The target was a MerR family transcriptional regulator from Clostridium, a bacterial DNA-binding protein that controls gene expression; the sequence used here may be only one domain of it: KELGMSLDEIKEIIQNPNFEKIGDSSSKEAKALAELHKKWLCIYWDKYSKEAHVGVAQMYVYDERFKEYYDKHGDGLAEFLRDAIVEYTRDR

The site was mostly helical. W40, L41, Y44, V56, M59, Y60, F66, Y69 and Y70 gave it a broad greasy and aromatic surface, K11 and R65 added positive charge, and two loops bordered it: the chain start around K1 to L3, and the turn from W45 to S49. Every structure and every outcome described below was computed, and nothing was measured at the bench.

The binder was a 64-residue minibinder, and it began as: SSIYLEMYKFIYNFLPEDSRKSALKNAEKVIEEAEDSDEYESIEKREMLNALKVFVKYIKELQQ

In silico complex, binder last:
């Protein structure tokens, strides 16, 4: 049952011992985060739009409320999630 | 107001027109399924559910 992208799911990805370098937007961990976020949005979207996906991700960086929400779970997490989504959508 | 509610509102405003029409129906289905599940959901998941209910009410009022 998917209500949203939960903290527990994010923690599983970012607490991997091999994921100590937030900022590598081409990593498999970055791809996993982008796919998790897409899966969450697609519960509500009948039609996936990569432009809308990027738009939502940009807000996590530019809106202090959303940025603070993510960054409290890991310094730079909002920017990393945004960068992961941008990289993900660039690859088609 | 809840950060989850603000997230739902923003995501809705970014949807293509066709996705906006279906988002309300999909949100109602998520609520129904969540209410039918076991009550051992986390506090975080419960807050998300409550915010989703508020979101659905908000969108319905806008469509009047």
């Amino acid at each position: 049952k998917e209500l949203g992208m939960s903290l527990d799911e994010i923690k599983e990805i970012i607490q991997n011992p091999n994921f100590e370098k937030i900022g590598d937007s081409s990593s498999k961990e970055a791809k996993a985060l982008a796919e998790l976020h897409k899966k969450w949005l697609c519960i509500y979207w009948d039609k996936y739009s990569k432009e809308a996906h990027v738009g939502v991700a940009q807000m996590y960086v530019y809106d202090e409320r959303f940025k603070e929400y993510y960054d409290k779970h890991g310094d730079g997490l909002a920017e990393f999630l945004r960068d992961a989504i941008v990289e993900y959508t660039r690859d088609r | 107001s809840s950060i989850y509610l603000e997230m739902y509102k923003f995501i809705y405003n970014f949807l293509p027109e066709d996705s906006r029409k279906s988002a309300l129906k999909n949100a109602e289905k998520v609520i129904e399924e969540a209410e039918d599940s076991d009550e051992y959901e986390s506090i975080e998941k419960r807050e998300m559910l409550n915010a989703l209910k508020v979101f659905v009410k908000y969108i319905k009022e806008l469509q009047q």

For this starting design the modelling gave no pose that could be trusted, so its contacts could not be described. Each variant below was built on the running best and compared with it.

The first variant carried two mutations, A to E at position 27 in the binder's second helix and E to R at position 41 in a loop. Here the pair was predicted to keep binding about steady, and neither mutation was kept. In the variant's model, E27 lay against the target's Y44, while R41 found no lasting partner. One contact to an aromatic ring was apparently not enough to anchor the binder.

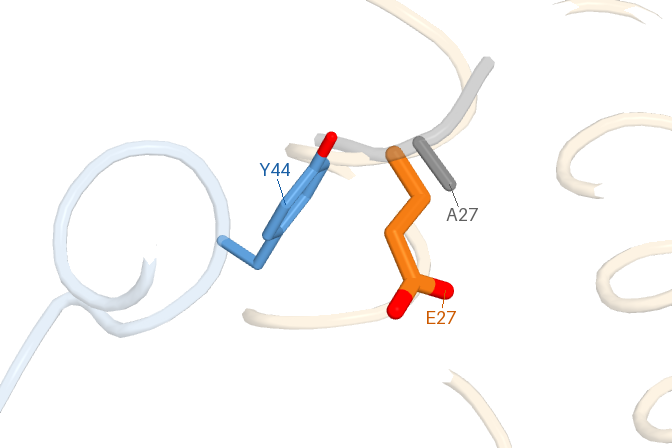
Close-up of A to E at position 27, near the target's Y44, with the old side chain in gray, the new one in orange and the target in blue. Dashes in these pictures mark polar contacts in a single prediction; the text follows the consensus of the predictions, so the two can differ.

Next came M to F at position 7, in the first helix, again starting from a design without a reliable pose. With this mutation, the predicted affinity of the binder for the target rose by a large margin, and F7 was carried forward. The new ring sat against W40, Y60 and F66 of the target. A flat aromatic side chain probably suited this cluster of rings better than a flexible methionine.

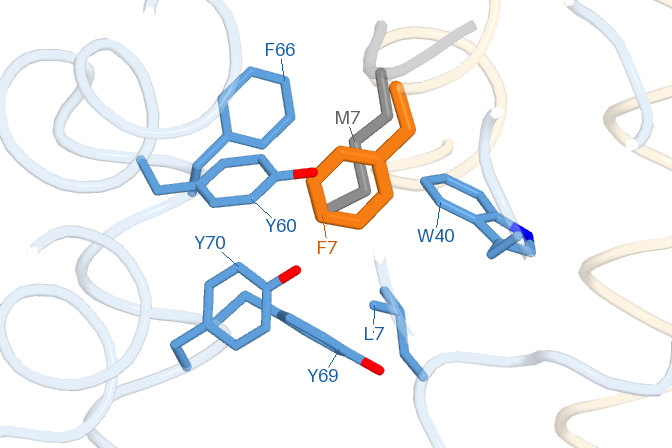
Close-up of M to F at position 7, with the target's L7, W40, Y60, F66, Y69 and Y70.

The next variant had I to M at position 11, one helical turn further along. I11 had touched L41, Y44, W45 and V56, and its backbone hydrogen-bonded to W45. The verdict on I to M was improved binding, as a prediction, and M11 joined the running best. Yet M11 kept the backbone bond and the contacts to L41, Y44 and W45 while losing V56, and the neighboring F10 lost V56 too. The contacts don't explain the gain.

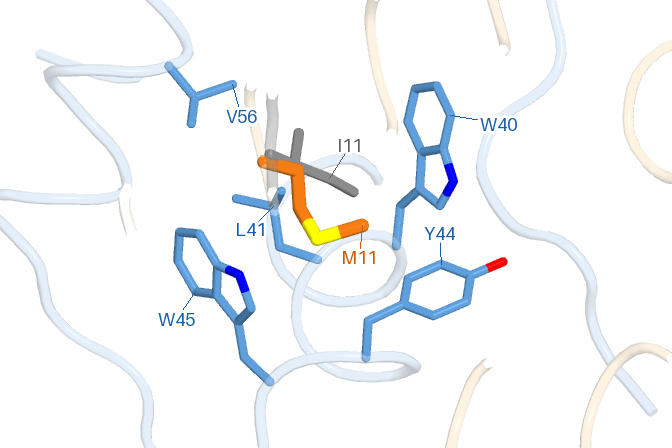
Close-up of I to M at position 11, with the target's W40, L41, Y44, W45 and V56.

Two mutations followed together: F to Y at position 7 and M to I at position 48, in the third helix. F7 was now resting on W40, L41 and F66, and M48 on L3 and G4 in the target's first loop. On this prediction, the pair would make binding far weaker, so both were dropped. No trustworthy pose remained. The hydroxyl that tyrosine adds may have been unwelcome in so greasy a spot, but the variant cannot separate that from the change at 48.

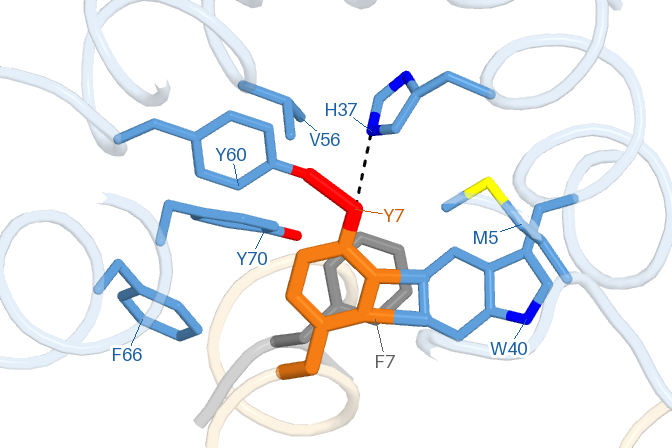
Close-up of F to Y at position 7, with the target's M5, H37, W40, V56, Y60, F66 and Y70.

Y to T at position 4 was a single mutation near the start of the first helix. Y4 had packed against W40 and hydrogen-bonded to Y69. Versus the running best, the variant was predicted to bind far worse, and Y4 stayed. The model no longer settled on a pose. Threonine has no ring to lay against W40, which likely mattered here.

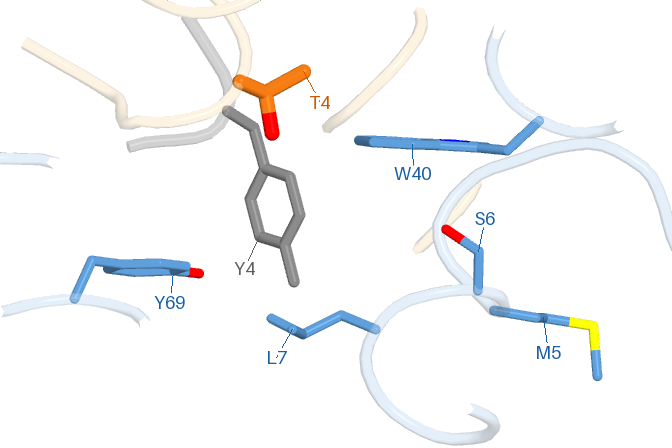
Close-up of Y to T at position 4, with the target's M5, S6, L7, W40 and Y69.

Four mutations then came at once: E to F at position 6, E to D at 33, Y to I at 40 and M to S at 48. E6 had formed a salt bridge with R65 and also touched F66; E33 had leaned on K1; Y40 had packed on L3 and hydrogen-bonded to the backbone of K1; M48 had covered L3 and G4. Had this variant been adopted, the binder was predicted to bind the target far more loosely, so none was kept. The pose was lost. Phenylalanine cannot pair with the positive charge of R65, a plausible part of the damage, though four changes at once leave the blame undivided.

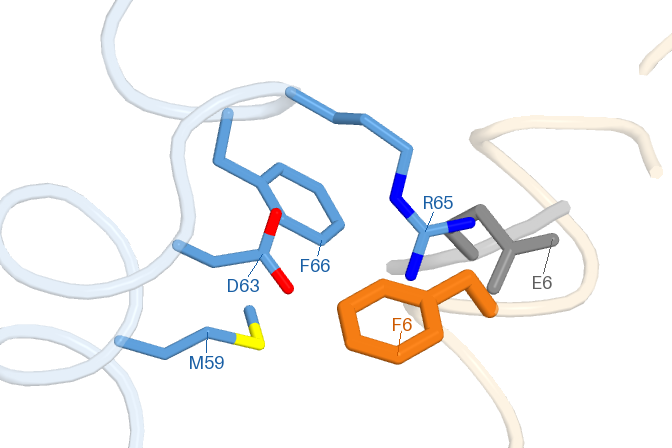
Close-up of E to F at position 6, with the target's M59, D63, R65 and F66.

The following variant combined L to Q at position 15, in the loop after the first helix, with Y to L at position 40. L15 had packed on W45, and Y40 still made its contacts to K1 and L3. Here the two together were predicted to lower binding greatly, and the running best stood. Q15 still touched W45, but L40 held nothing steadily. F14 gained A52 and E33 gained a hydrogen bond to the backbone of K1, while Y4 lost W40 and A27 lost Y44. Leucine's side chain cannot hydrogen-bond as tyrosine's did, which may have contributed, but the size of the drop is not clear from the contacts.

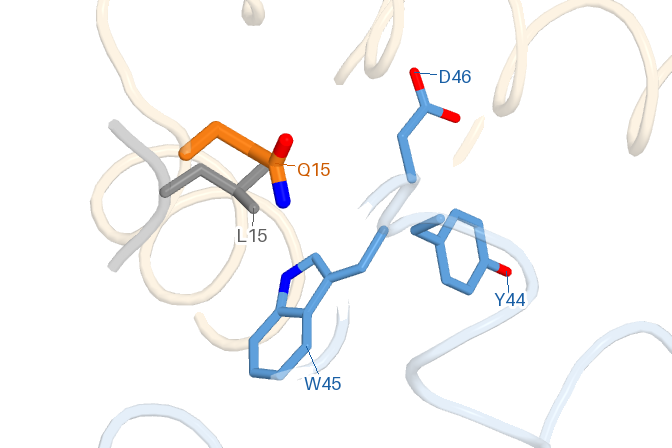
Close-up of L to Q at position 15, with the target's Y44, W45 and D46.

Another group of four was Y to M at position 8, L to K at 15, A to N at 23 and K to A at 45. Y8 had packed on Y44, L15 on W45 and K45 on L3, while A23 only grazed Y44. With these mutations, the predicted affinity fell sharply, and all four were set aside. No dependable pose survived. Losing the ring at position 8 and placing a charge at position 15 are both possible causes, and nothing here tells them apart.

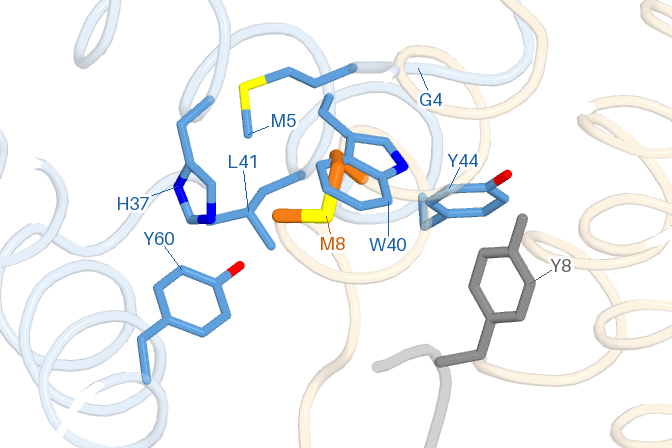
Close-up of Y to M at position 8, laid onto the earlier design's pose, with the target's G4, M5, H37, W40, L41, Y44 and Y60.

M to N at position 48 was then made alone, replacing the methionine that touched L3 and G4. The verdict on it was unchanged binding, or nearly so, as predicted, and M48 remained. N48 kept L3 but not G4. Elsewhere Y4 gained L7 but lost its hydrogen bond to Y69, F14 gained A52 and V30 gained Y44. These small trades may have roughly cancelled, and a polar residue was evidently tolerated here in the model.

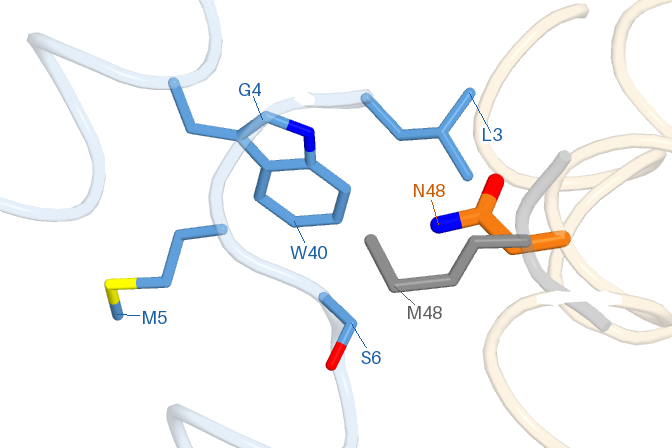
Close-up of M to N at position 48, with the target's L3, G4, M5, S6 and W40.

N to I at position 26 changed the middle of the second helix. N26 had packed on Y44 and hydrogen-bonded both to that residue's backbone and to D46. On this prediction, the mutation would make binding far weaker, so N26 stayed. The pose disappeared with it. Isoleucine's side chain cannot form hydrogen bonds, the likeliest reason for the loss.

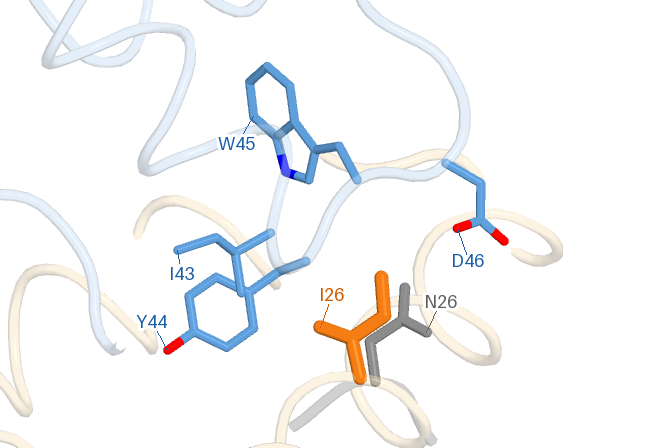
Close-up of N to I at position 26, laid onto the earlier design's pose, with the target's I43, Y44, W45 and D46.

E to W at position 33 altered a residue near the end of the second helix that rested on K1. Versus the running best, this variant was predicted to bind worse, though not drastically, and it was not adopted. W33 still lay on K1, but Y4 lost W40. The much bulkier side chain may have nudged the binder slightly out of place.

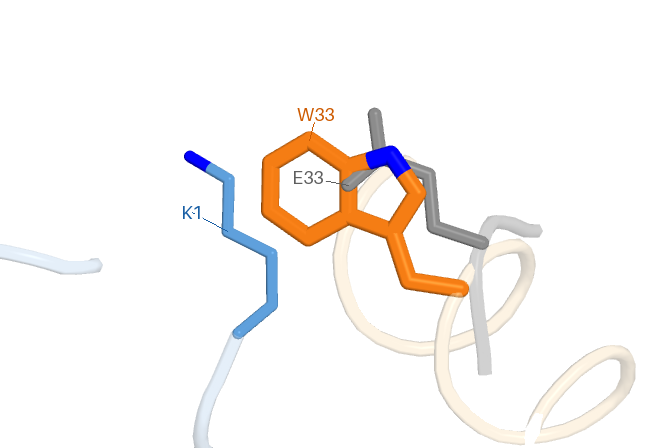
Close-up of E to W at position 33, with the target's K1.

L to A at position 15 and M to Q at position 48 came as a pair, at residues that had covered W45 and the L3–G4 stretch respectively. Once this variant was adopted, the binder was predicted to bind the target more tightly, and both mutations were carried forward. A15 still touched W45, and Q48 lightly brushed L3, M5 and S6. P16 now packed on W45, S49 and A52, although Y4 lost W40 and S22 lost a hydrogen bond to D46. The smaller alanine may have let P16 come closer, but the two mutations were not separated.

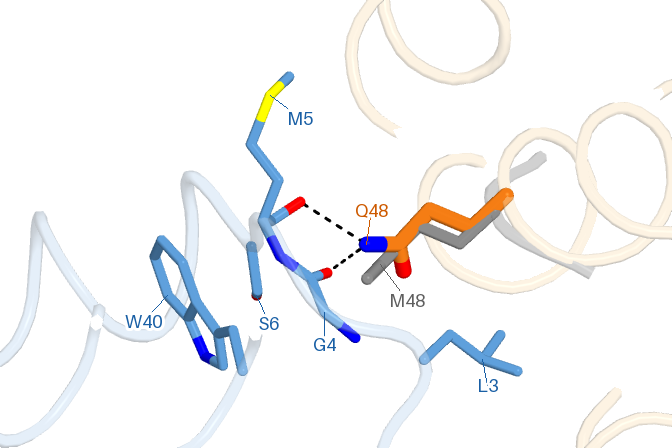
Close-up of M to Q at position 48, with the target's L3, G4, M5, S6 and W40.

P to T at position 16 then tested that same proline, with its contacts to W45, S49 and A52. Here the mutation was predicted to keep binding about steady, and P16 was retained. T16 merely skimmed S49, and two contacts elsewhere went as well, D18 to K47 and V30 to L3. Why such losses cost so little is not evident from the contacts.

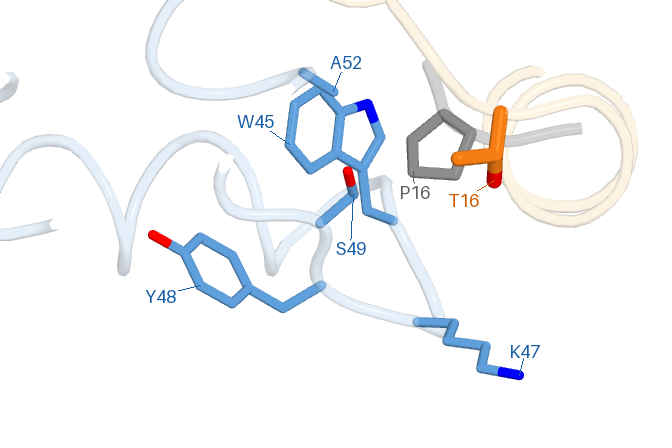
Close-up of P to T at position 16, with the target's W45, K47, Y48, S49 and A52.

The next variant paired A to W at position 15 with V to M at position 30. A15 had sat on W45, and V30, in the second helix, on L3. With both in place, the predicted affinity fell steeply, and neither was kept. No reliable pose was left. A tryptophan is far larger than the alanine it replaced and may not have fitted, though the change at 30 could also have contributed.

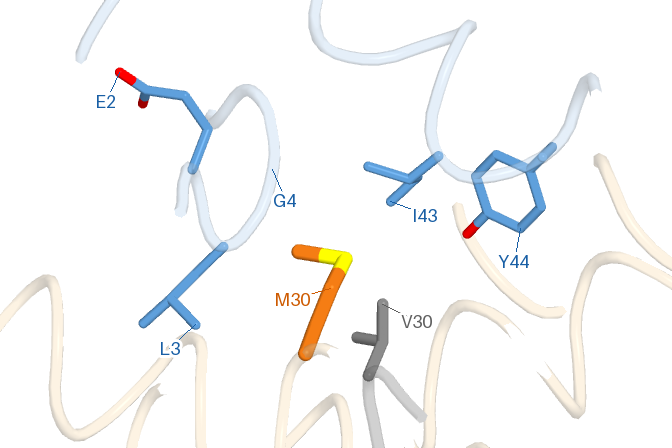
Close-up of V to M at position 30, with the target's E2, L3, G4, I43 and Y44.

E to Q at position 33 returned to the end of the second helix, where the glutamate no longer had a steady partner in the running best. The verdict was essentially unchanged binding, by prediction, and E33 stayed for the moment. Q33 just reached E2. With so little contact before or after, a small effect is unsurprising.

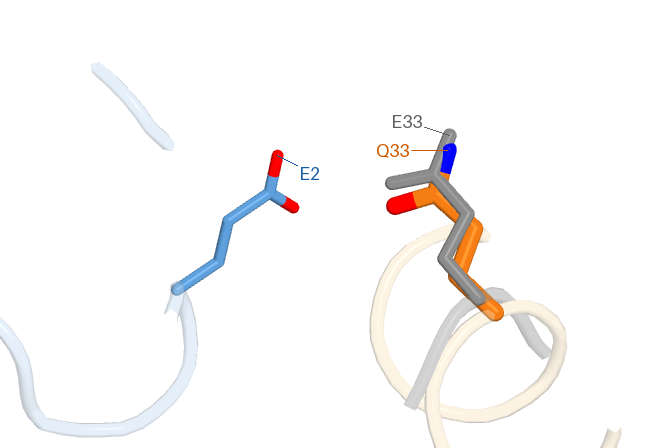
Close-up of E to Q at position 33, with the target's E2.

Four mutations followed together: F to V at position 10, M to A at 11, R to K at 20 and E to Q at 33. F10 had packed on M59, D63 and F66; M11 had touched L41, Y44 and W45, with its backbone bonded to W45; R20 and E33 had no steady contacts. On this prediction, the set would make binding stronger, and all four were adopted. V10 kept M59 and F66, A11 moved to W40 while keeping the backbone bond, and Y4 gained Y69. K20 and Q33 remained without steady contacts. Smaller side chains at 10 and 11 may have allowed a closer fit, but the gain belongs to the group.

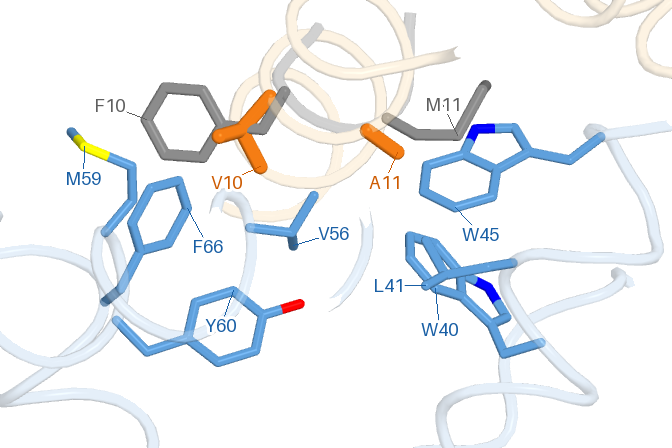
Close-up of M to A at position 11 and F to V at position 10, with the target's W40, L41, W45, V56, M59, Y60 and F66.

That variant was the overall best, predicted to bind far better than the starting design and with a confidently modelled interface: SSIYLEFYKVAYNFAPEDSKKSALKNAEKVIEQAEDSDEYESIEKREQLNALKVFVKYIKELQQ

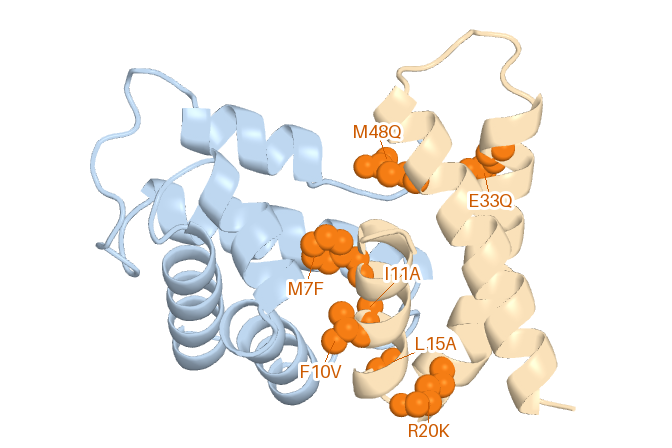
The whole final complex, with the target in pale blue, the binder in pale orange and the side chains that differ from the start as orange spheres.

Taken together, the predictions favored a first helix that set aromatic side chains against the target's own rings. F7 was the clearest case, lying among M5, L7, Y60, F66, Y69 and Y70, and Y4, on Y69, could not be swapped for threonine. Y8, on W40, and F14, on G55, V56 and M59, extended this surface. E6 added a negative charge facing R65; losing it coincided with a collapse, though in a group of four.

At positions 10 and 11, compact V10 and A11 were part of an improvement, and the backbone bond from 11 to W45 persisted throughout. Beside W45, position 15 seemed to want a small, uncharged side chain: alanine came with a gain, while glutamine, lysine and tryptophan each came with a large loss, always alongside other mutations.

The W45 to K47 turn called for polar partners. N26 was the firmest example, bonding to D46 and to the backbones of I43 and Y44, with S19 and S22 also bonding to backbone there. Near L3, V30, A34 and L49 supplied modest greasy contacts, while position 48 tolerated polar asparagine and glutamine. Position 33 accepted glutamine but not tryptophan.

What the predictions advise against is removing the ring at position 4, replacing N26 with a greasy residue, or putting bulk at position 33. More tentatively, because other mutations came along, they also warn against a hydroxyl on the ring at 7, loss of the charge at 6, and bulk or charge at 15.